Biochemist: What are the two sequences?

Structural biologist: The target is a GST N-terminal domain-containing protein: MTTSQGKLKLWTAKNTFVNPSRLRLMMLEKGILDQYEEVYIDMIEKGDQKSWRHTKRNPWGETPSLELPDGSILSETTAIARYMDSMHEGRKFMGESVLEQALDQQWDQRIWHQALGPELELTYNPRWGEHCRKEALATAAMLDRHLSDGRKWVLDGEEPTFCDTTLCVAIYLGKFGPMHTDLALRFEYLDKYWQRWQGRDSFKRNYADGGELEELAYLKNVQ

The starting binder is a nanobody: QVQLVESGGGLVQAGGSLRLSCGASGTTVSKLIMGWYRQASGKQRELVASILLGGSTIYADSVKGRFTISRDNAKNTVYLQMNSLKPEDTAVYYCKAWEVVDYGFLFYWGQGTQVTVSS

Predicted structure:
């Protein structure tokens, strides 16, 4: 996988960024985080933050981005996740069968576009904010109903799949982000789902590990 | 480096008023979502009010109608006007800022300022 000379570089960001967190949760669930060298955007910004922030999309695009063995860059969170899921042995986090992979992708895209995306859009477009909030809450209600049949995860397995990382960060953003949507507090099964995430080592490490100590103190103060 | 500094706290009688200020340095408040939190002794920190980039405001139910958040871009400062103060408003008040970046956020806290409302 990685060469004996070094680990592949993963350009990433703090756990308050949704796509880095989705990927990092998967990497922690698969036990592969230590197979990669994480290079944080905030470390680069501390060195020359104003100039880097002005040009950040040009040098290596959005985060996360993976430097491949030939030096080329693989971007897009789901594409990186698929690459990593295929390159490491063990459980396929994005689904074992063709059907499971399709269902995981369906739910990942649904949650992204109908819950996470609207939450992110609220800050940027205040005139559309009420619509975005209603859309996110309607999607949360649907997810709550979906989770009400005794299932642990969106696909009804014993373990989370990639779409569950997207739902996890959507709930996180609603609780701790600037828009104060708090998707889980209104919905019994979604709240139980959130509590289930909090008991996992991947969740604890993503939100407490990786140089995010200030983020941990924040979580203690606002939870 | 972004820094937030609160001021304006103190001791006040029930029914009185205070105005808290949060001055920012290292950035402009016009680029930030800003909010006020409070933490009473032995309790969790809670949202009091926030002001979004477009000027829309959000208030906790316990302070609606009594508190007003506002932003003065010329002074690079956010205010919390607190009227009709009650003993249960006694807390350390914290300014918080969010900078929304590429499907995520950075955040910053102030040091806090004590507000004590005597009966």
């Amino acid at each position: 996988m990685t060469t004996s000379q070094g680990k592949l570089k993963l350009w990433t960001a703090k756990n308050t960024f949704v796509n880095p967190s989705r990927l990092r949760l998967m990497m922690l669930e698969k036990g592969i985080l230590d197979q990669y060298e994480e290079v944080y955007i905030d470390m680069i910004e501390k060195g020359d933050q104003k100039s880097w922030r002005h040009t950040k999309r040009n040098p290596w695009g959005e985060t996360p981005s993976l430097e491949l063995p030939d030096g080329s860059i693989l971007s897009e969170t789901t594409a990186i996740a698929r690459y990593m899921d295929s390159m490491h042995e063990g459980r396929k986090f994005m689904g074992e069968s063709v059907l499971e992979q399709a269902l995981d992708q369906q739910w990942d895209q649904r949650i992204w576009h109908q819950a996470l995306g609207p939450e992110l859009e609220l800050t940027y477009n205040p005139r559309w904010g009420e619509h975005c909030r209603k859309e996110a809450l309607a999607t949360a209600a649907m997810l709550d109903r979906h989770l009400s049949d005794g299932r642990k995860w969106v696909l009804d397995g014993e373990e989370p799949t990639f779409c569950d990382t997207t739902l996890c960060v959507a709930i996180y953003l609603g609780k701790f982000g600037p828009m104060h949507t708090d998707l889980a507090l209104r919905f019994e099964y979604l709240d139980k789902y959130w509590q289930r995430w909090q008991g996992r080592d991947s969740f604890k490490r993503n939100y407490a590990d990786g140089g995010e100590l200030e983020e941990l103190a924040y979580l203690k103060n606002v939870q | 480096q972004v820094q937030l500094v609160e001021s304006g706290g103190g001791l006040v009688q029930a029914g009185g008023s205070l105005r808290l200020s949060c001055g920012a340095s290292g950035t402009t408040v016009s680029k930030l979502i800003m909010g006020w939190y409070r933490q009473a002794s032995g309790k969790q920190r809670e949202l009091v009010a926030s002001i979004l980039l477009g000027g829309s405001t959000i208030y906790a139910d316990s302070v609606k109608g009594r508190f007003t958040i506002s932003r003065d871009n010329a002074k690079n400062t956010v205010y919390l006007q607190m009227n009709s103060l009650k003993p249960e408003d006694t807390a350390v008040y914290y300014c918080k800022a969010w900078e929304v970046v590429d499907y995520g956020f950075l955040f910053y806290w102030g040091q806090g300022t004590q507000v004590t409302v005597s009966s």

Numbering runs sequentially along each chain, without an antibody scheme. The structures and binding outcomes are all predictions, with no measured affinities behind them.

Biochemist: Where does the nanobody sit?

Structural biologist: Its CDR3 lies across the target's Thr16 to Val18, the helical residues Leu120 and Thr123, and the stretch from Leu173 to Pro178. CDR1, CDR2 and the framework meet the target around Pro178, Met179 and His180. Each mutant is compared with the parent sequence, meaning the best design up to that point.

Biochemist: What does Phe105Ile do in the binder's CDR3?

Structural biologist: It is predicted to diminish binding sharply. Phe105 rests against the target's Thr16, Leu173, Phe176, Gly177 and Pro178, and its backbone hydrogen-bonds to Thr16. The mutant has no reliable placement, so I can only infer that a shorter, branched side chain cannot replace the flat ring.

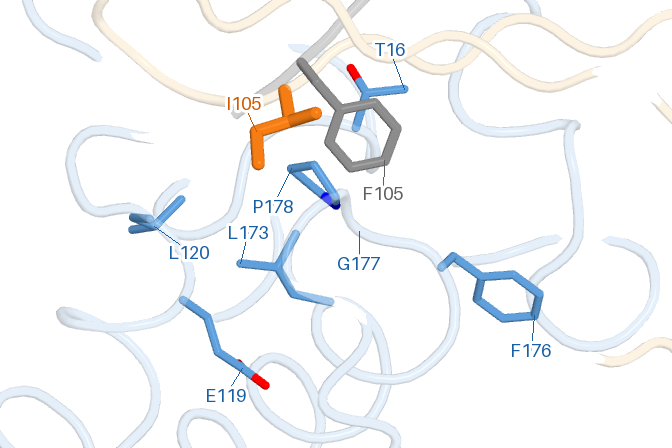
Phe105Ile, with the old side chain in gray, the new one in orange, and target residues including Thr16, Leu173 and Phe176 in blue. Dashes in these pictures mark polar contacts in a single prediction; the discussion ignores those that don't recur across predictions.

Biochemist: And Gly104Phe, next door?

Structural biologist: Computed binding goes far down. Gly104 only grazes the target's Thr16, Phe17 and Val18, and with phenylalanine the complex cannot be modelled confidently. The loop may lack room for a ring, or need a backbone shape that glycine allows.

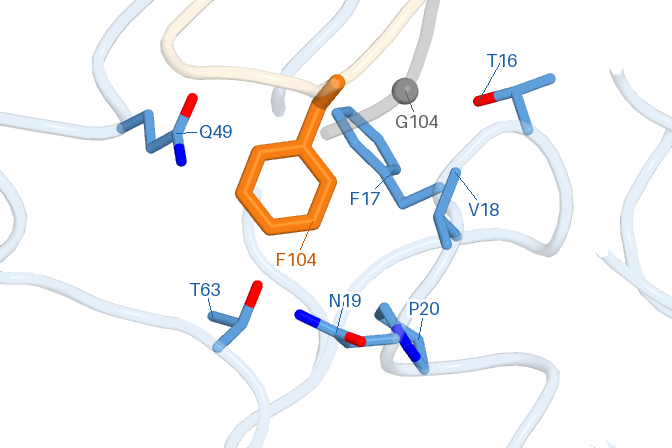
Gly104Phe beside the target's Thr16, Phe17 and Val18.

Biochemist: What about Phe105Glu?

Structural biologist: That is computed to be highly unfavorable, again without a dependable pose. Besides removing the ring, it would put a charge among the target's Leu173, Phe176 and Pro178, which probably cannot compensate for the water a carboxylate must shed.

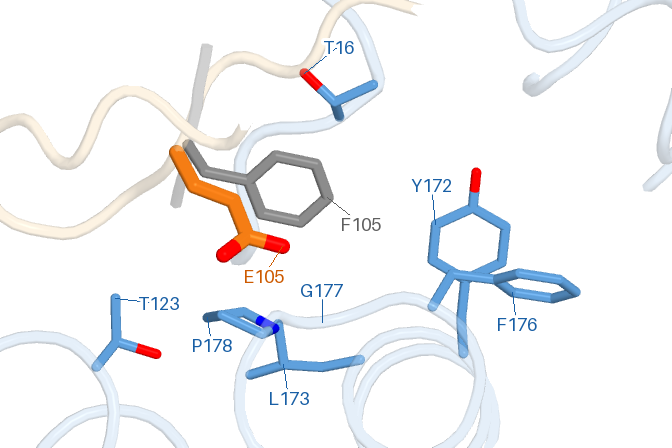
Phe105Glu with the target's Thr16, Leu173, Phe176 and Pro178.

Biochemist: How does Phe107Tyr fare, further along CDR3?

Structural biologist: It is predicted to boost binding. Phenylalanine lies against the target's Thr16 and Glu215. Tyrosine keeps Thr16, trades Glu215 for Glu212, and hydrogen-bonds to the backbone of Glu212 and Leu213. Its hydroxyl seems to suit this polar patch. The binder's Ser50 also settles against the target's His180. This becomes the parent sequence.

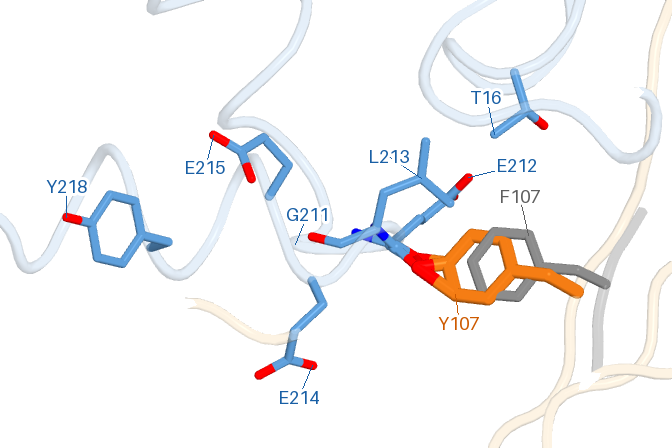
Phe107Tyr with the target's Thr16, Glu212, Leu213 and Glu215.

Biochemist: And Leu106Pro, in the same loop?

Structural biologist: The mutant is predicted to bind worse. Proline touches the target's Phe17 and Ile44 just as leucine does, and the binder's Val101 gains a backbone hydrogen bond to the target's Tyr124. But Phe105 loses a backbone bond to Thr16, and Ser50 its packing against His180. Proline's constrained backbone may distort the loop.

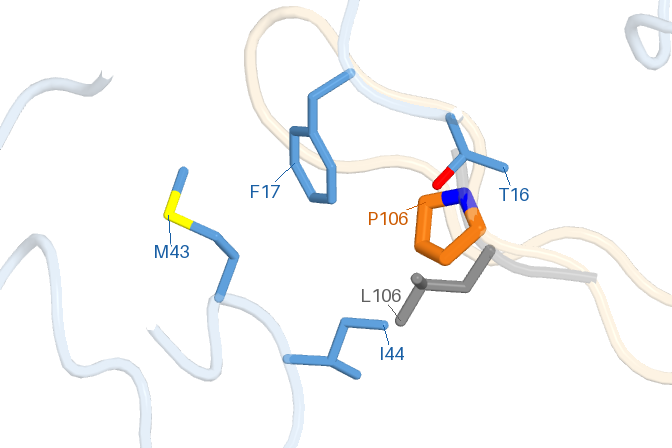
Leu106Pro beside the target's Phe17 and Ile44.

Biochemist: In CDR2, what comes of Ser50Glu?

Structural biologist: It is predicted to weaken binding severely. The small serine sits against the target's His180 and hydrogen-bonds to it. Glutamate yields no trustworthy complex, perhaps because a longer, charged side chain cannot reproduce that close fit.

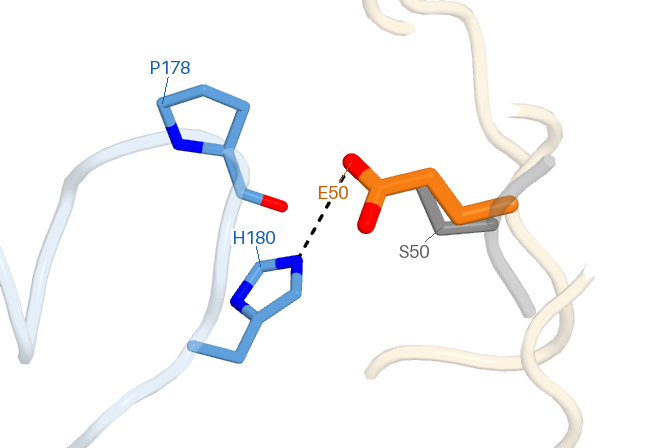
Ser50Glu near the target's Pro178 and His180.

Biochemist: What about Lys96Ile, at the base of CDR3?

Structural biologist: Computed binding goes down. Lysine only brushes the target's Phe176, and isoleucine makes no consistent contact. So small a change at the interface leaves the result unexplained.

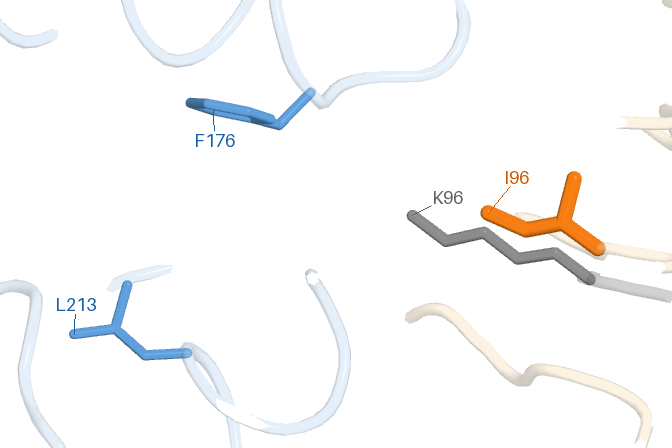
Lys96Ile with the target's Phe176 and Leu213.

Biochemist: And Ile33Val, in CDR1?

Structural biologist: This one is predicted to bind better. Isoleucine touches the target's Thr123 and Pro178, while valine touches only Pro178. Meanwhile the binder's Val100 gains contact with Pro178, and the Val101 backbone bonds to the target's Tyr124. Trimming a carbon may let CDR3 seat more closely. The parent sequence now carries Ile33Val+Phe107Tyr.

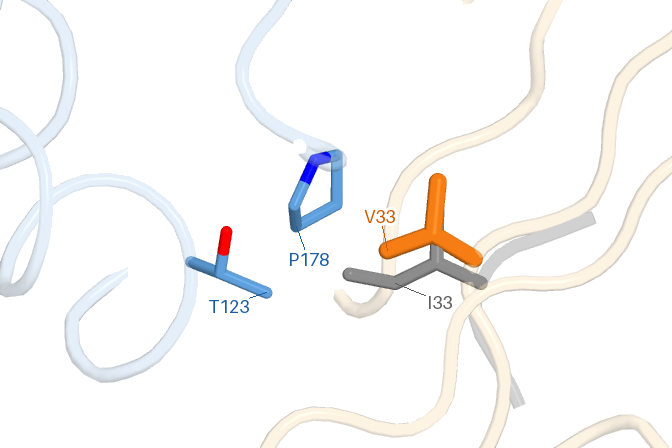
Ile33Val with the target's Thr123 and Pro178.

Biochemist: Back in CDR2, how does Ser50Trp do?

Structural biologist: It is computed to be unfavorable. Tryptophan lies against the target's Met179 and His180, but serine's hydrogen bond is gone, and the binder's Ile58 and Trp98 both lose contact with His180. The large ring apparently gains its packing at its neighbors' expense.

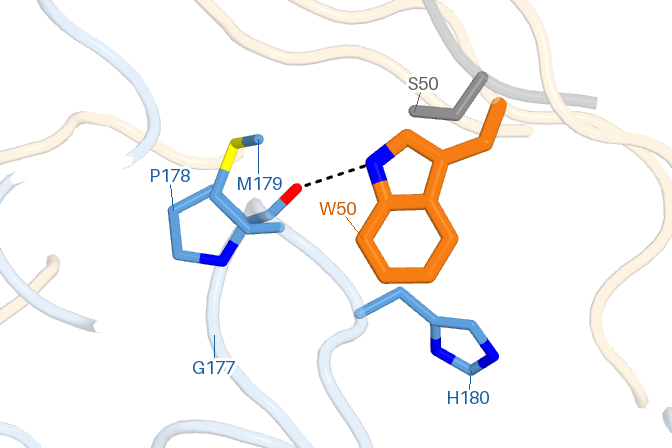
Ser50Trp beside the target's Met179 and His180.

Biochemist: What happens with Tyr103Met, in the middle of CDR3?

Structural biologist: It is predicted to strengthen binding. Methionine keeps tyrosine's backbone pairing with the target's Val18 and its contacts with Trp112 and Leu120. It adds packing on Val18 and a backbone hydrogen bond to Tyr124. The binder's Trp98 also bonds to the target's Gly177 backbone, and Val101 reaches the target's Ile44. Shedding the rigid ring may ease the loop's fit. The substitution joins the parent sequence.

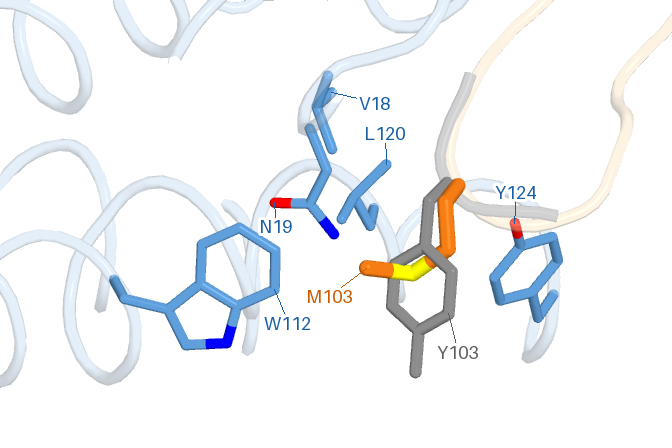
Tyr103Met among the target's Val18, Trp112, Leu120 and Tyr124.

Biochemist: And Gly54Asp, in CDR2?

Structural biologist: Computed binding stays about level. Glycine hardly reaches the target's Pro126, whereas aspartate rests on it. Elsewhere, the binder's Leu106 picks up the target's Phe17 and its Trp109 bonds to Glu215, while Trp98 loses its bond to Gly177. The position seems peripheral enough to accept a charge, but the parent sequence stays.

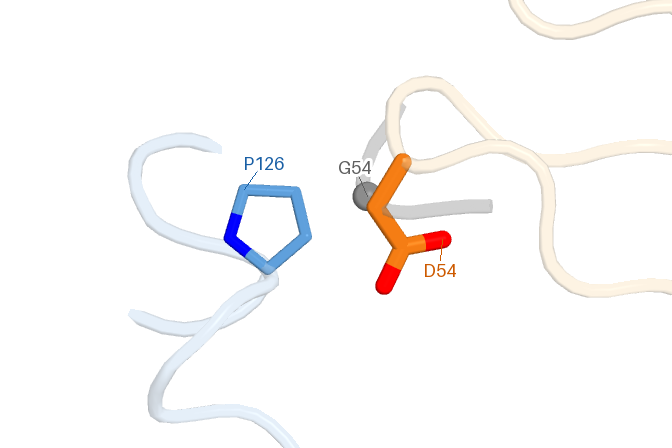
Gly54Asp next to the target's Pro126.

Biochemist: What does Val100Pro do in CDR3?

Structural biologist: The mutant is predicted to bind far worse. Proline keeps valine's contacts with the target's Thr123 and Tyr124 but misses Pro178. Along the loop, Trp98 loses its bond to Gly177, Met103 its bond to Tyr124, and Val101 its contact with Ile44, although Lys96 gains a bond to the target's Phe176 backbone. I suspect proline forces CDR3 into a less suitable shape.

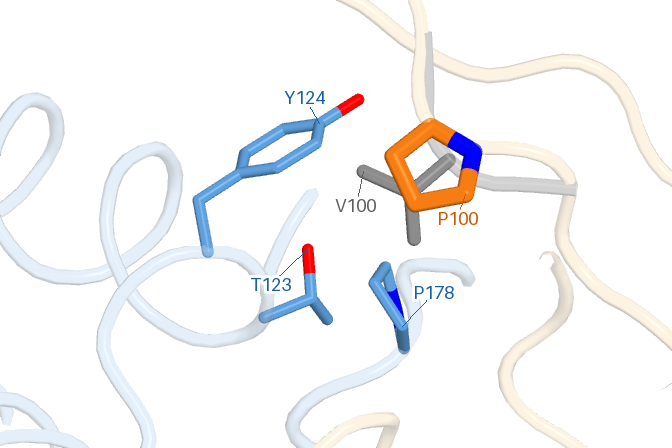
Val100Pro with the target's Thr123, Tyr124 and Pro178.

Biochemist: How about Met103Gly?

Structural biologist: Binding is predicted to be essentially unchanged, so methionine stays. Glycine retains the backbone pairing with the target's Val18 but gives up the packing on Val18, Trp112 and Leu120 and the bond to Tyr124. The binder's Trp98 loses its Gly177 bond, and Leu106 gains Phe17. The earlier gain may therefore owe more to removing tyrosine than to methionine's own contacts.

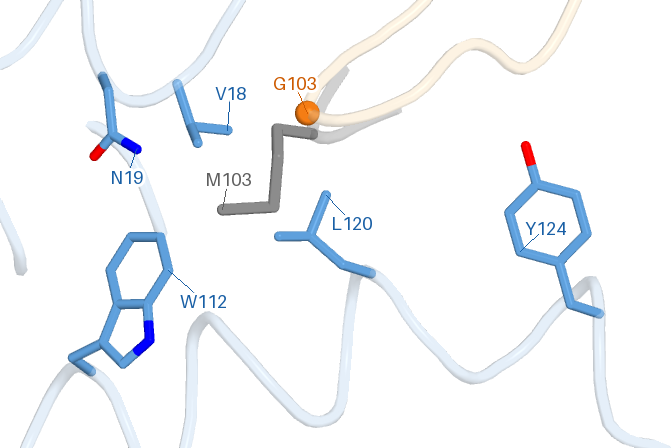
Met103Gly with the target's Val18, Trp112, Leu120 and Tyr124.

Biochemist: And Ser50Asn?

Structural biologist: Computed binding drops steeply. Asparagine hydrogen-bonds to the target's Pro178 backbone and abandons His180. The binder's Tyr107 gains a bond to the target's Gly211 backbone, and Trp98 loses the one to Gly177. Since even tryptophan costs less, size alone is no explanation. Serine's particular fit with His180 seems to matter.

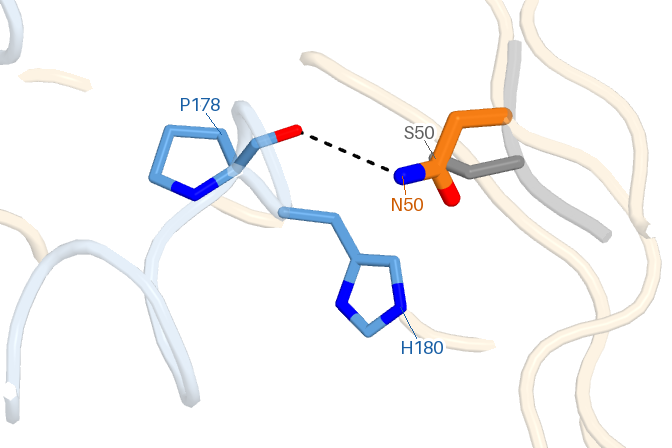
Ser50Asn near the target's Pro178 and His180.

Biochemist: What is the result for Leu106Arg?

Structural biologist: It is predicted to diminish binding. Leucine contacts the target's Ile44, while arginine shifts to Met43 and forms no salt bridge. The binder's Val101 also loses Ile44, though Tyr107 gains a hydrogen bond to Glu212. This nonpolar patch probably suits leucine better than a long, charged side chain.

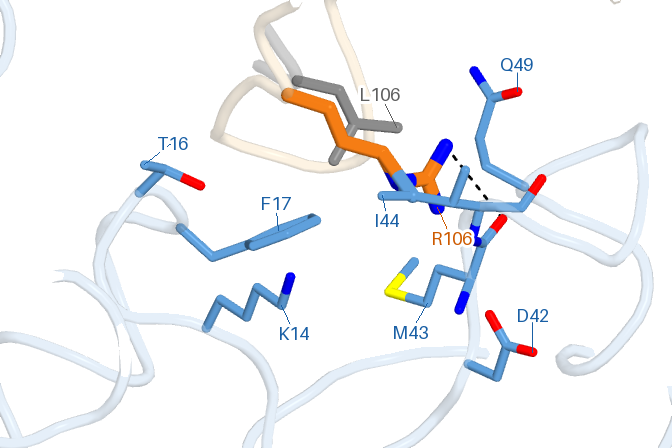
Leu106Arg beside the target's Phe17, Met43 and Ile44.

Biochemist: And Val101Phe, also in CDR3?

Structural biologist: It is computed to be roughly neutral. Phenylalanine keeps valine's contact with the target's Phe17 and its backbone bond to Tyr124, swapping Ile44 for Met43. The binder's Leu53 gains the target's Thr123, but Met103 loses Leu120 and its Tyr124 bond, and Trp98 its Gly177 bond. There appears to be room for a ring without any net benefit, so valine stays.

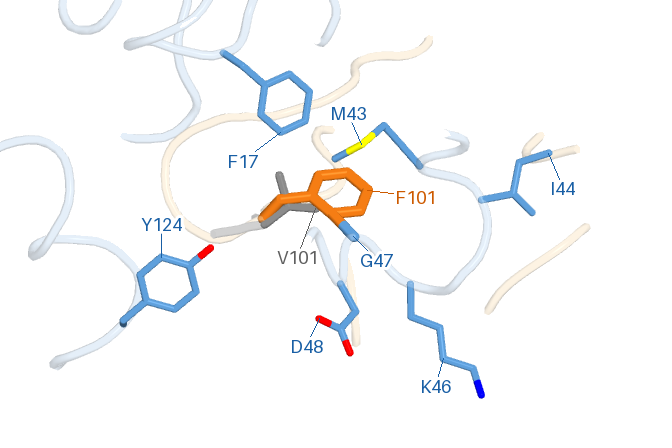
Val101Phe with the target's Phe17, Met43, Ile44 and Tyr124.

Biochemist: What about Phe105Leu?

Structural biologist: It is predicted to weaken binding greatly. In the parent sequence, the ring nestles among the target's Thr16, Tyr172, Leu173 and Phe176 to Pro178. Leucine, like isoleucine and glutamate, leaves the pose uncertain. Being hydrophobic seems insufficient, and the pocket probably needs the ring's size and flatness.

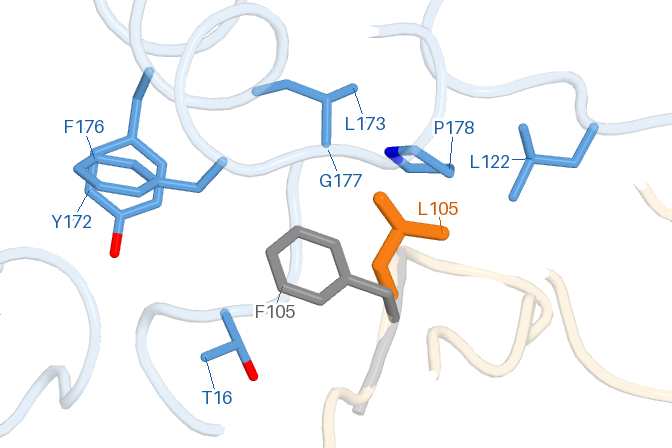
Phe105Leu with the target's Thr16, Tyr172, Leu173 and Phe176.

Biochemist: Which design comes out best overall?

Structural biologist: Ile33Val+Tyr103Met+Phe107Tyr, which is predicted to bind far better than the starting nanobody, with moderate confidence in the modelled interface. Its sequence is: QVQLVESGGGLVQAGGSLRLSCGASGTTVSKLVMGWYRQASGKQRELVASILLGGSTIYADSVKGRFTISRDNAKNTVYLQMNSLKPEDTAVYYCKAWEVVDMGFLYYWGQGTQVTVSS

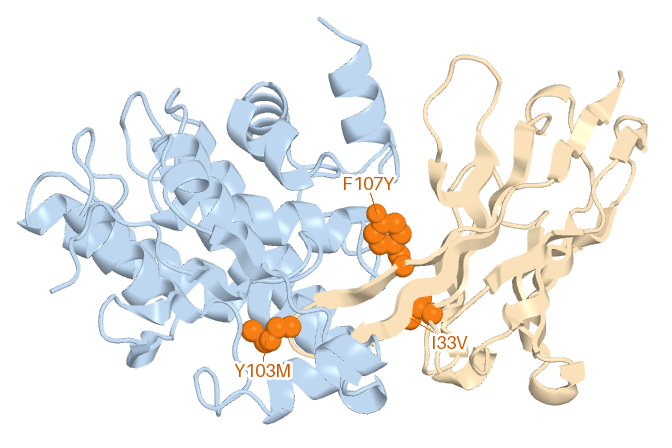
The whole final complex, with the target in pale blue, the binder in pale orange, and side chains that differ from the start as orange spheres.

Biochemist: So what does this target want from a binder?

Structural biologist: The predictions favor a CDR3 whose backbone pairs with the target's Thr16 and Val18. On the binder, they favor phenylalanine at 105 for the pocket by Leu173 and Phe176, glycine at 104, and tyrosine at 107 toward the polar patch at Glu212. Valine at 33 and 100 suits the target's Pro178, and leucine at 106 suits its Ile44. The target's His180 is best met by Ser50, with the binder's Leu47, Ile58 and Trp98 around it.

Binder position 103 does well with methionine or glycine in place of tyrosine, while 54 tolerates aspartate and 101 phenylalanine. The predictions argue against replacing Phe105 or Ser50, and against bulk at 104, proline at 100 or 106, arginine at 106 and isoleucine at 96.